The target is a putative endonuclease from Gammaproteobacteria.

Target sequence, possibly a single domain of the protein: MEKEAACQWHLYVIEMANGALYTGITTDVERRLAEHRAGRGAKALRGKGPLQLVYQQAVGDRGEALRLEAGVKRLSAQGKRRWMAERRVKA

Starting nanobody (VHH), with residues numbered sequentially along each chain: QVQLVESGGGLVQAGDSLRLSCAASGRLSGLFVMGWFRQAPGKERERVASIIWSDGSTDYADSVKGRFTISRDNAKRTLYLQMNTLKPEDTAVYYCAAIFYTNTRYWGQGTQVTVSS

Predicted complex (target, then binder):
Amino acid sequence: MEKEAACQWHLYVIEMANGALYTGITTDVERRLAEHRAGRGAKALRGKGPLQLVYQQAVGDRGEALRLEAGVKRLSAQGKRRWMAERRVKA
Amino acid sequence: QVQLVESGGGLVQAGDSLRLSCAASGRLSGLFVMGWFRQAPGKERERVASIIWSDGSTDYADSVKGRFTISRDNAKRTLYLQMNTLKPEDTAVYYCAAIFYTNTRYWGQGTQVTVSS
């Protein structure tokens, strides 16, 4: 169960073996990634390994993270990569 | 570890062209974006152009659109910036940057471009 009150929420993006992107939120990216790799995470990621973490950012509270997740999930894979690139290339 | 070495800078006249090169060495696994940045005296560093390494899509600062072209040669591990119709306001140190999916960033030492009127 995710710790809500004591931890900052993060948005993360995982690349699957076929290049597809999965967007999620969690309070602990490292733990959640391990769950996904072990097959105990999202059904969409089962059998899709190797899984590579390709993005994470701190967001804030759960509500903020949910809103950001919803926005990012609407993007195509190329749109997600452009969105991530814009956030990475700031000086 | 990644090392970036810029070259191609120099002193030119307004209206001239220059081509900058950035040679990348080391482990590039996980490379996400490469770009050119510049810093003029007394100003903050600004992004000039960037390229997403996987698909080659590009983006440019408004001030250089139509004049500058970023490109790459994957086999040579080299990033280029073709700078046409140079103006005195393009005078700056130009830096190559490599940005990994992990958000690790590498910078070159920079190459000076000076455009006289």

All structures and outcomes described here come from a structure prediction model, not from measurement, and real binding may differ.

## Variant 1: Arg105Lys

Arg105, in the nanobody's CDR3, hydrogen bonds to the backbone of target Arg88 and Lys90. Replacing it with lysine is predicted to be neutral relative to the template, the best design so far, which here is the starting sequence.

Lys105 makes only glancing contact with target Arg88 and Ala91, and the backbone hydrogen bonds are gone. The positive charge is retained, but the contacts do not explain why losing these bonds costs so little. The template keeps Arg105.

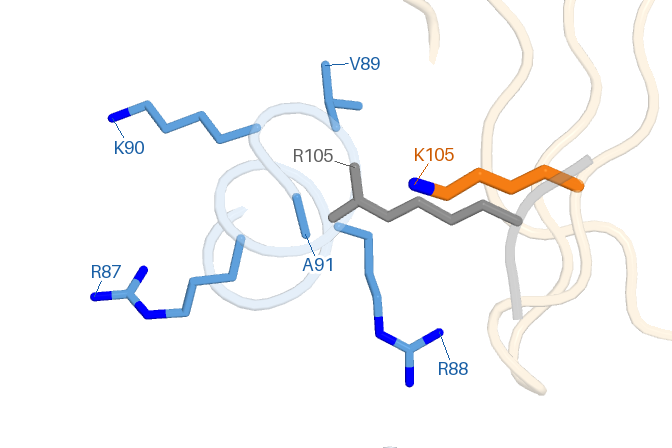
Arg105Lys beside target Arg88, Lys90 and Ala91, with the old side chain in gray, the new one in orange and target residues in blue. Here and below, any dashes link polar atoms that lie close in one sampled model; a bond that most other predictions lack is treated as absent in the text.

## Variant 2: Asp55Asn

This substitution turns the carboxylate of CDR2 residue Asp55, which only brushes target Gln78, into an amide. Predicted binding is much weaker, and Asp55 stays.

The model cannot place the variant on the target with confidence, a result that so light a contact does not explain. The two side chains are nearly the same size, so the negative charge may matter near a target helix carrying Arg81 and Arg82. Aspartate could also help to shape the CDR2 turn.

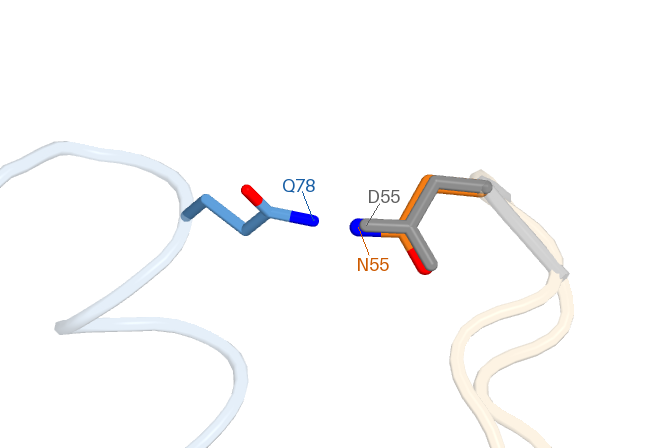
Asp55Asn and target Gln78, with the variant superimposed on the template's pose.

## Variant 3: Asn103Gln

In CDR3, Asn103 lies against target Arg88 and hydrogen bonds to it. Glutamine lengthens the side chain by one methylene. The variant is predicted to bind more tightly and becomes the template.

Gln103 still rests against target Arg88, although it forms no hydrogen bond in this model. The bond between the nanobody's Tyr101 backbone and that arginine also disappears. Added hydrogen bonding therefore cannot account for the gain, and the longer side chain may simply fit better alongside the arginine.

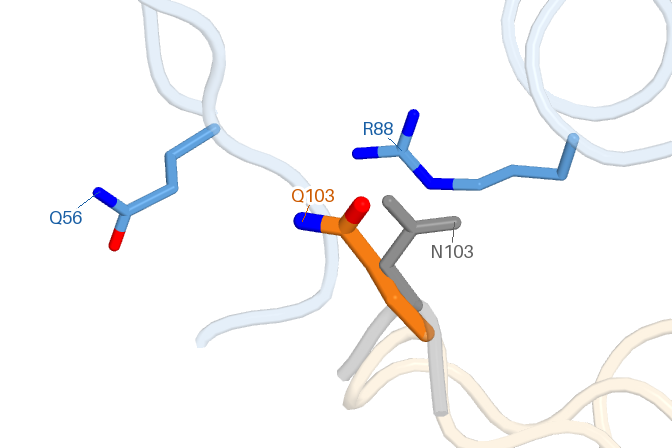
Asn103Gln with target Gln56 and Arg88.

## Variant 4: Val33Thr

Val33 of CDR1 makes nonpolar contact with target Ala85 and Val89. Threonine has almost the same shape, with a hydroxyl in place of one methyl. The calculation strongly disfavors the substitution, so Val33 is retained.

No reliable binding mode emerges. A likely reason is that the hydroxyl would give up its water to face alanine and valine side chains, neither of which can hydrogen bond to it.

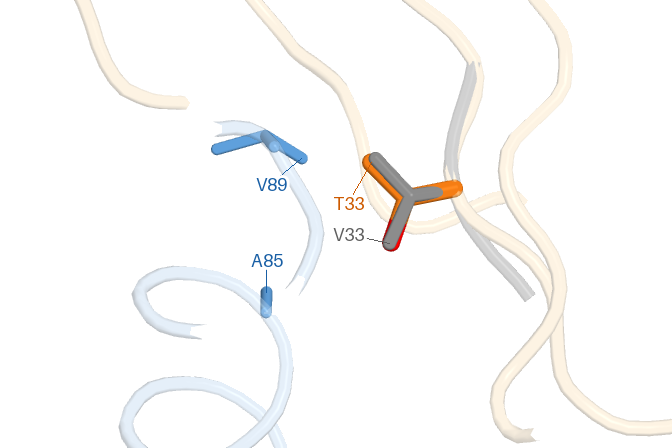
Val33Thr overlaid on the template's pose, next to target Ala85 and Val89.

## Variant 5: Ser54Tyr

Ser54 in CDR2 just grazes target Arg81. With tyrosine in its place, predicted affinity is much higher, and the substitution is carried forward.

Tyr54 lies against both Arg81 and Gly19 of the target. Glycine has no side chain and leaves room for a ring to approach the backbone, while arginine offers a flat, charged group that pairs well with aromatics. This new contact probably outweighs the packing lost elsewhere: nanobody Val33 with target Ala85, framework Phe37 with target Val89, and CDR3 Ile99 with target Arg88.

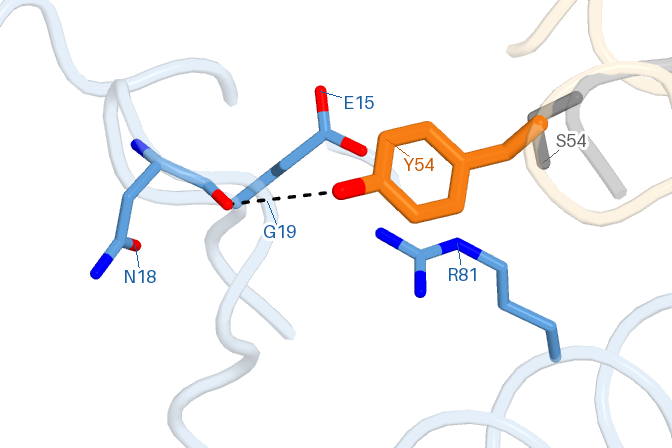
Ser54Tyr among target Glu15, Asn18, Gly19 and Arg81.

## Variant 6: Phe32Ile and Tyr101Ile

Two aromatic residues of the nanobody become isoleucine. Phe32 in CDR1 covers target Met84, Ala85 and Arg88, and Tyr101 in CDR3 sits against Val54 on a target strand. Together the substitutions are predicted to be highly deleterious, and neither is kept.

The model finds no dependable placement for this variant. Isoleucine is hydrophobic but shorter and branched near the backbone, so it may fail to cover the surfaces that the rings reach. The loss cannot be divided between the two positions.

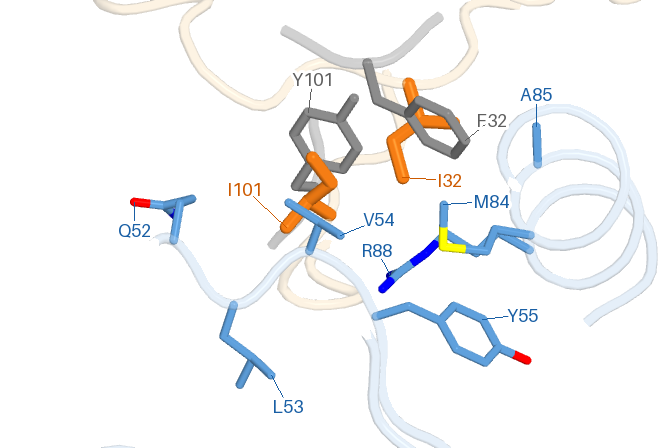
Phe32Ile and Tyr101Ile, with target residues including Val54, Met84, Ala85 and Arg88.

## Variant 7: Arg105Lys

The lysine substitution in CDR3 recurs, now on a template with Tyr54 and Gln103. Arg105 still hydrogen bonds to the backbone of target Arg88 and Lys90. This time predicted binding is weaker, and the arginine remains.

Lys105 preserves the backbone bonds, and nanobody Phe37 regains contact with target Val89. However, Gln103 loses a hydrogen bond to target Arg88 that it makes in the current template. Since lysine is neutral in variant 1, its cost seems to depend on the surrounding residues and may arise indirectly through Gln103.

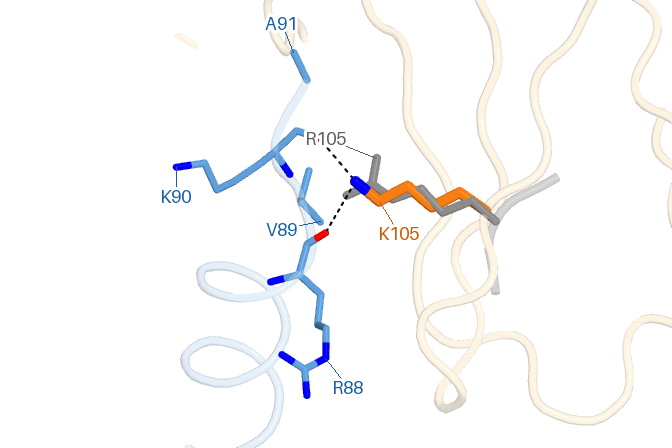
Arg105Lys beside the target stretch from Arg88 to Ala91.

## Variant 8: Tyr54Ser and Gln103Thr

CDR2 Tyr54, which contacts target Gly19 and Arg81, reverts to serine. CDR3 Gln103, which lies along target Arg88 and hydrogen bonds to it, becomes threonine. The variant is predicted to bind far more weakly, leaving the template unchanged.

Ser54 scarcely reaches target Arg81, while Thr103 touches target Arg88 without a hydrogen bond. The nanobody's Thr58 also loses a backbone hydrogen bond to target Arg82. Renewed packing of Val33 against target Ala85 and Ile99 against target Arg88 does not compensate. In light of variant 5, removing the ring could explain much of the decline, so the effect of threonine is unresolved.

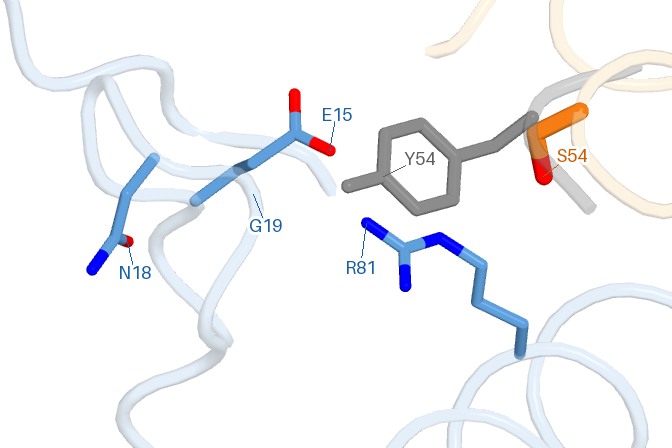
Tyr54Ser with target Glu15, Asn18, Gly19 and Arg81.

## Variant 9: Gly30Gln

Gly30 in CDR1 has no consistent contact with the target. Introducing glutamine leaves predicted affinity about the same, and the template retains glycine.

Gln30 does reach Gln52 on a target strand. Contact between two flexible polar side chains at the edge of an interface may yield little, because both are also well accommodated in water.

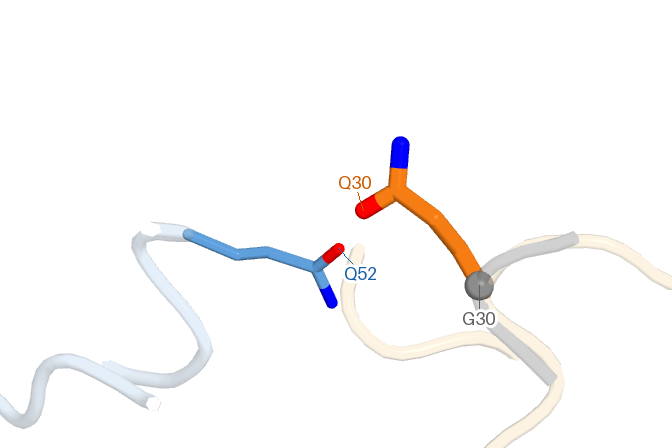
Gly30Gln and target Gln52.

## Variant 10: Tyr54Trp and Ser57Thr

Both substitutions enlarge CDR2 side chains. Tyr54 rests on target Gly19 and Arg81, whereas Ser57 lightly contacts target Gln78 and Arg82. The pair is strongly disfavored by the calculation and is not adopted.

The position of the nanobody on the target becomes uncertain. The larger indole may not fit where tyrosine does, or threonine's extra methyl may crowd the loop. Neither substitution is tested alone, so either could be responsible.

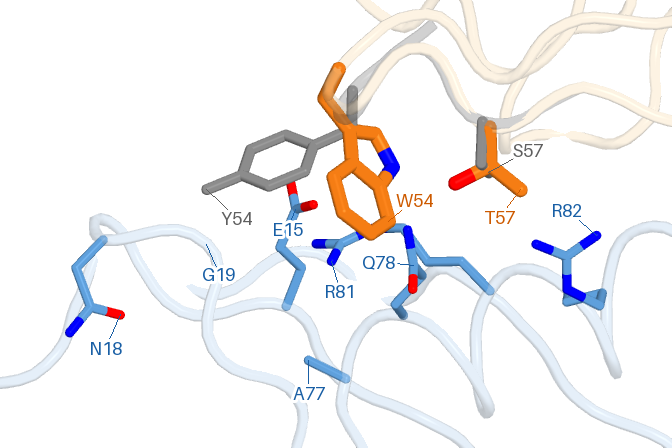
Tyr54Trp and Ser57Thr superimposed on the template's pose, with target residues including Gly19, Gln78, Arg81 and Arg82.

## Variant 11: Ser29Tyr and Ser57Gly

Ser29 in CDR1, which makes no lasting target contact, becomes tyrosine. Ser57 in CDR2, at the fringe of target Gln78 and Arg82, becomes glycine. The combination is predicted to be beneficial, and both substitutions enter the template.

Tyr29 only skims target Gln52, and Gly57 has no persistent contact, so the interface offers little explanation. Glycine might let CDR2 settle more comfortably, or tyrosine might influence the shape of CDR1. The gain can be credited only to the pair.

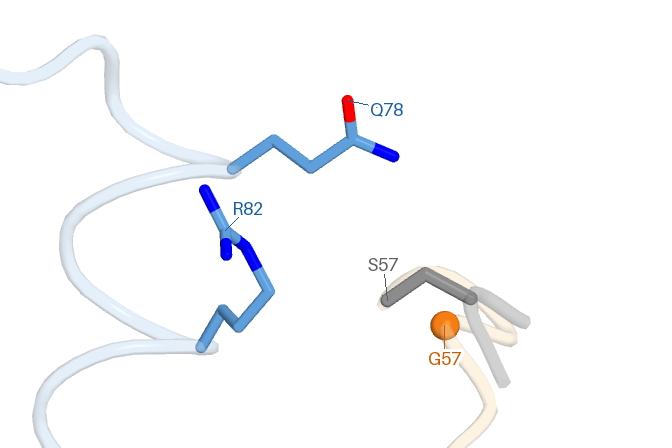
Ser57Gly near target Gln78 and Arg82.

## Variant 12: Gln103Asn

Gln103 in CDR3 both packs against target Arg88 and hydrogen bonds to it. Restoring the original asparagine lowers predicted affinity, so glutamine stays.

Asn103 now makes only marginal contact with that arginine. The result agrees with variant 3 and suggests that glutamine's extra length is useful. Asparagine can hydrogen bond to target Arg88 in the starting design, yet the calculation prefers glutamine in both backgrounds.

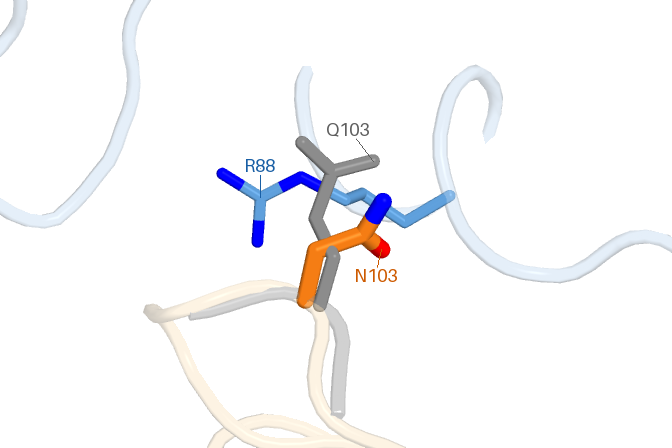
Gln103Asn and target Arg88.

## Variant 13: Tyr54Glu and Tyr101Ser

Glutamate replaces CDR2 Tyr54, the partner of target Gly19 and Arg81, and serine replaces CDR3 Tyr101, the partner of target Val54. Predicted binding is far weaker. The template keeps both tyrosines.

The model does not settle on a trustworthy complex. Glutamate could in principle pair with target Arg81, but it lacks a ring's broad face, and serine is too small to cover much of a valine. Losing both aromatic surfaces is a plausible cause, although their separate contributions are unknown.

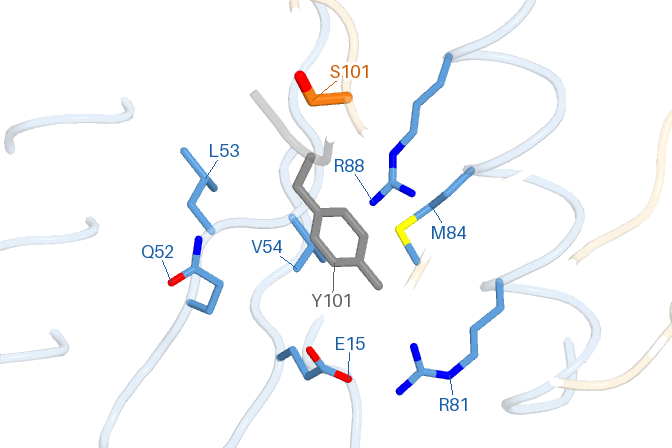
Tyr101Ser with surrounding target residues, including Gln52, Leu53, Val54 and Met84.

## Variant 14: Asp55Gly and Gln103Asn

Asp55 in CDR2, lightly touching target Gln78 and Arg81 in this template, becomes glycine. Gln103 in CDR3, the hydrogen bonding partner of target Arg88, is again shortened to asparagine. This variant is predicted to bind much more weakly and is set aside.

Its binding mode cannot be assigned with confidence. Gln103Asn alone causes a smaller decline on the same template in variant 12, which implicates Asp55Gly in the additional loss. As with Asp55Asn, the missing negative charge or an altered CDR2 turn could be the reason.

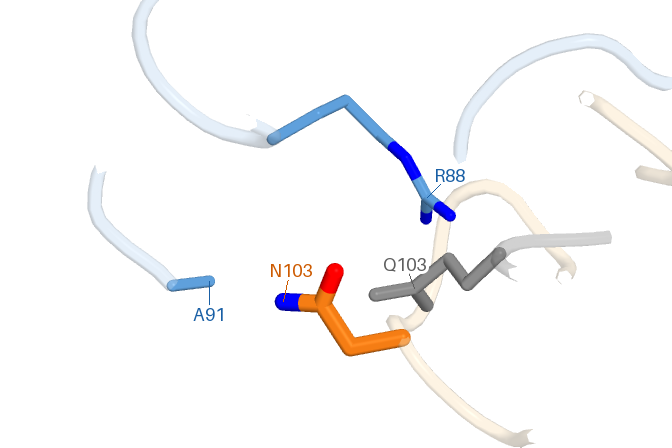
Gln103Asn with target Arg88 and Ala91.

## Variant 15: Tyr54Ser

Here the only substitution is serine for CDR2 Tyr54, whose ring spans target Gly19 and Arg81. It is predicted to be strongly deleterious, and Tyr54 is retained.

Ser54 is left with a faint contact to target Arg81 and none to Gly19. This mirrors variant 5 and supports the inference that the ring's packing is a major contribution, even with Tyr29 and Gly57 present.

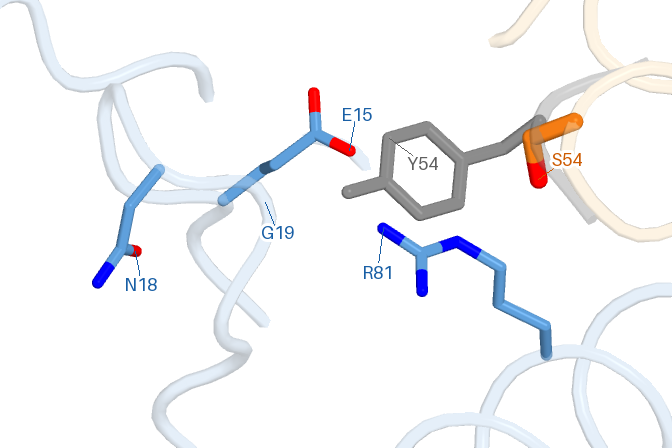
Tyr54Ser beside target Glu15, Asn18, Gly19 and Arg81.

## Variant 16: Tyr101Leu

Leucine replaces CDR3 Tyr101, which lies against target Val54. Predicted affinity is much lower, so the template is unchanged.

The model gives no convincing arrangement of the two proteins. Leucine would ordinarily suit a valine partner, which suggests that hydrophobicity alone is insufficient here. Tyrosine's reach, flat ring or hydroxyl may be needed, a reading also consistent with the isoleucine and serine substitutions in variants 6 and 13.

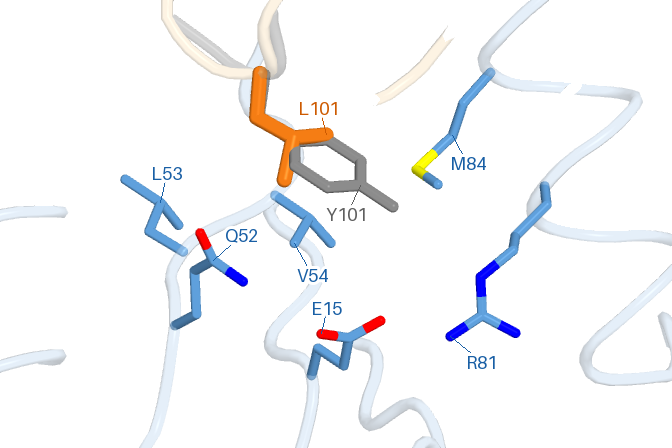
Tyr101Leu overlaid on the template's pose, with target residues including Glu15, Val54, Arg81 and Met84.

## Final design

The best design overall is variant 11, which differs from the start by Ser29Tyr, Ser54Tyr, Ser57Gly and Asn103Gln. It is predicted to bind much more tightly than the starting nanobody, and its interface is modelled with confidence.

Final sequence: QVQLVESGGGLVQAGDSLRLSCAASGRLYGLFVMGWFRQAPGKERERVASIIWYDGGTDYADSVKGRFTISRDNAKRTLYLQMNTLKPEDTAVYYCAAIFYTQTRYWGQGTQVTVSS

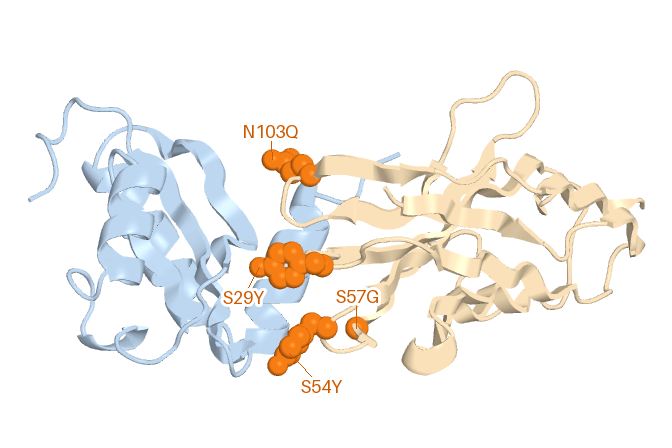
The whole final complex, with the target in pale blue, the nanobody in pale orange and side chains that differ from the start as orange spheres.

## What the predictions favor

The modelled interface centers on the target helix running through Arg81 to Arg88 and the tail that follows it. The predictions favor a largely nonpolar face here. Nanobody Phe32 covers target Met84, Ala85 and Arg88, and Ile52 meets target Arg81, Arg82 and Ala85. Val33, Ile99 and the aliphatic part of framework Arg47 can supply packing around target Val89, while Phe37 contacts target Lys90 and Ala91. Of these nanobody positions, only 33 is tested alone, and it prefers valine to polar threonine.

Tyrosine is favored at nanobody position 54, against target Gly19 and Arg81, and at position 101, against target Val54. Around target Arg88 and Lys90, the calculation prefers long polar side chains: glutamine at nanobody position 103 and arginine, which bonds to the target backbone, at 105. It also favors Asp55 despite that residue's sparse contacts, and Tyr29 and Gly57 as a pair.

The substitutions to avoid, according to these predictions, are those that shrink Tyr54 or Gln103, remove the ring of Tyr101, put a hydroxyl at position 33 or neutralize Asp55. Lysine at 105 is neutral at best, and an added peripheral contact such as that of Gln30 brings no predicted gain by itself.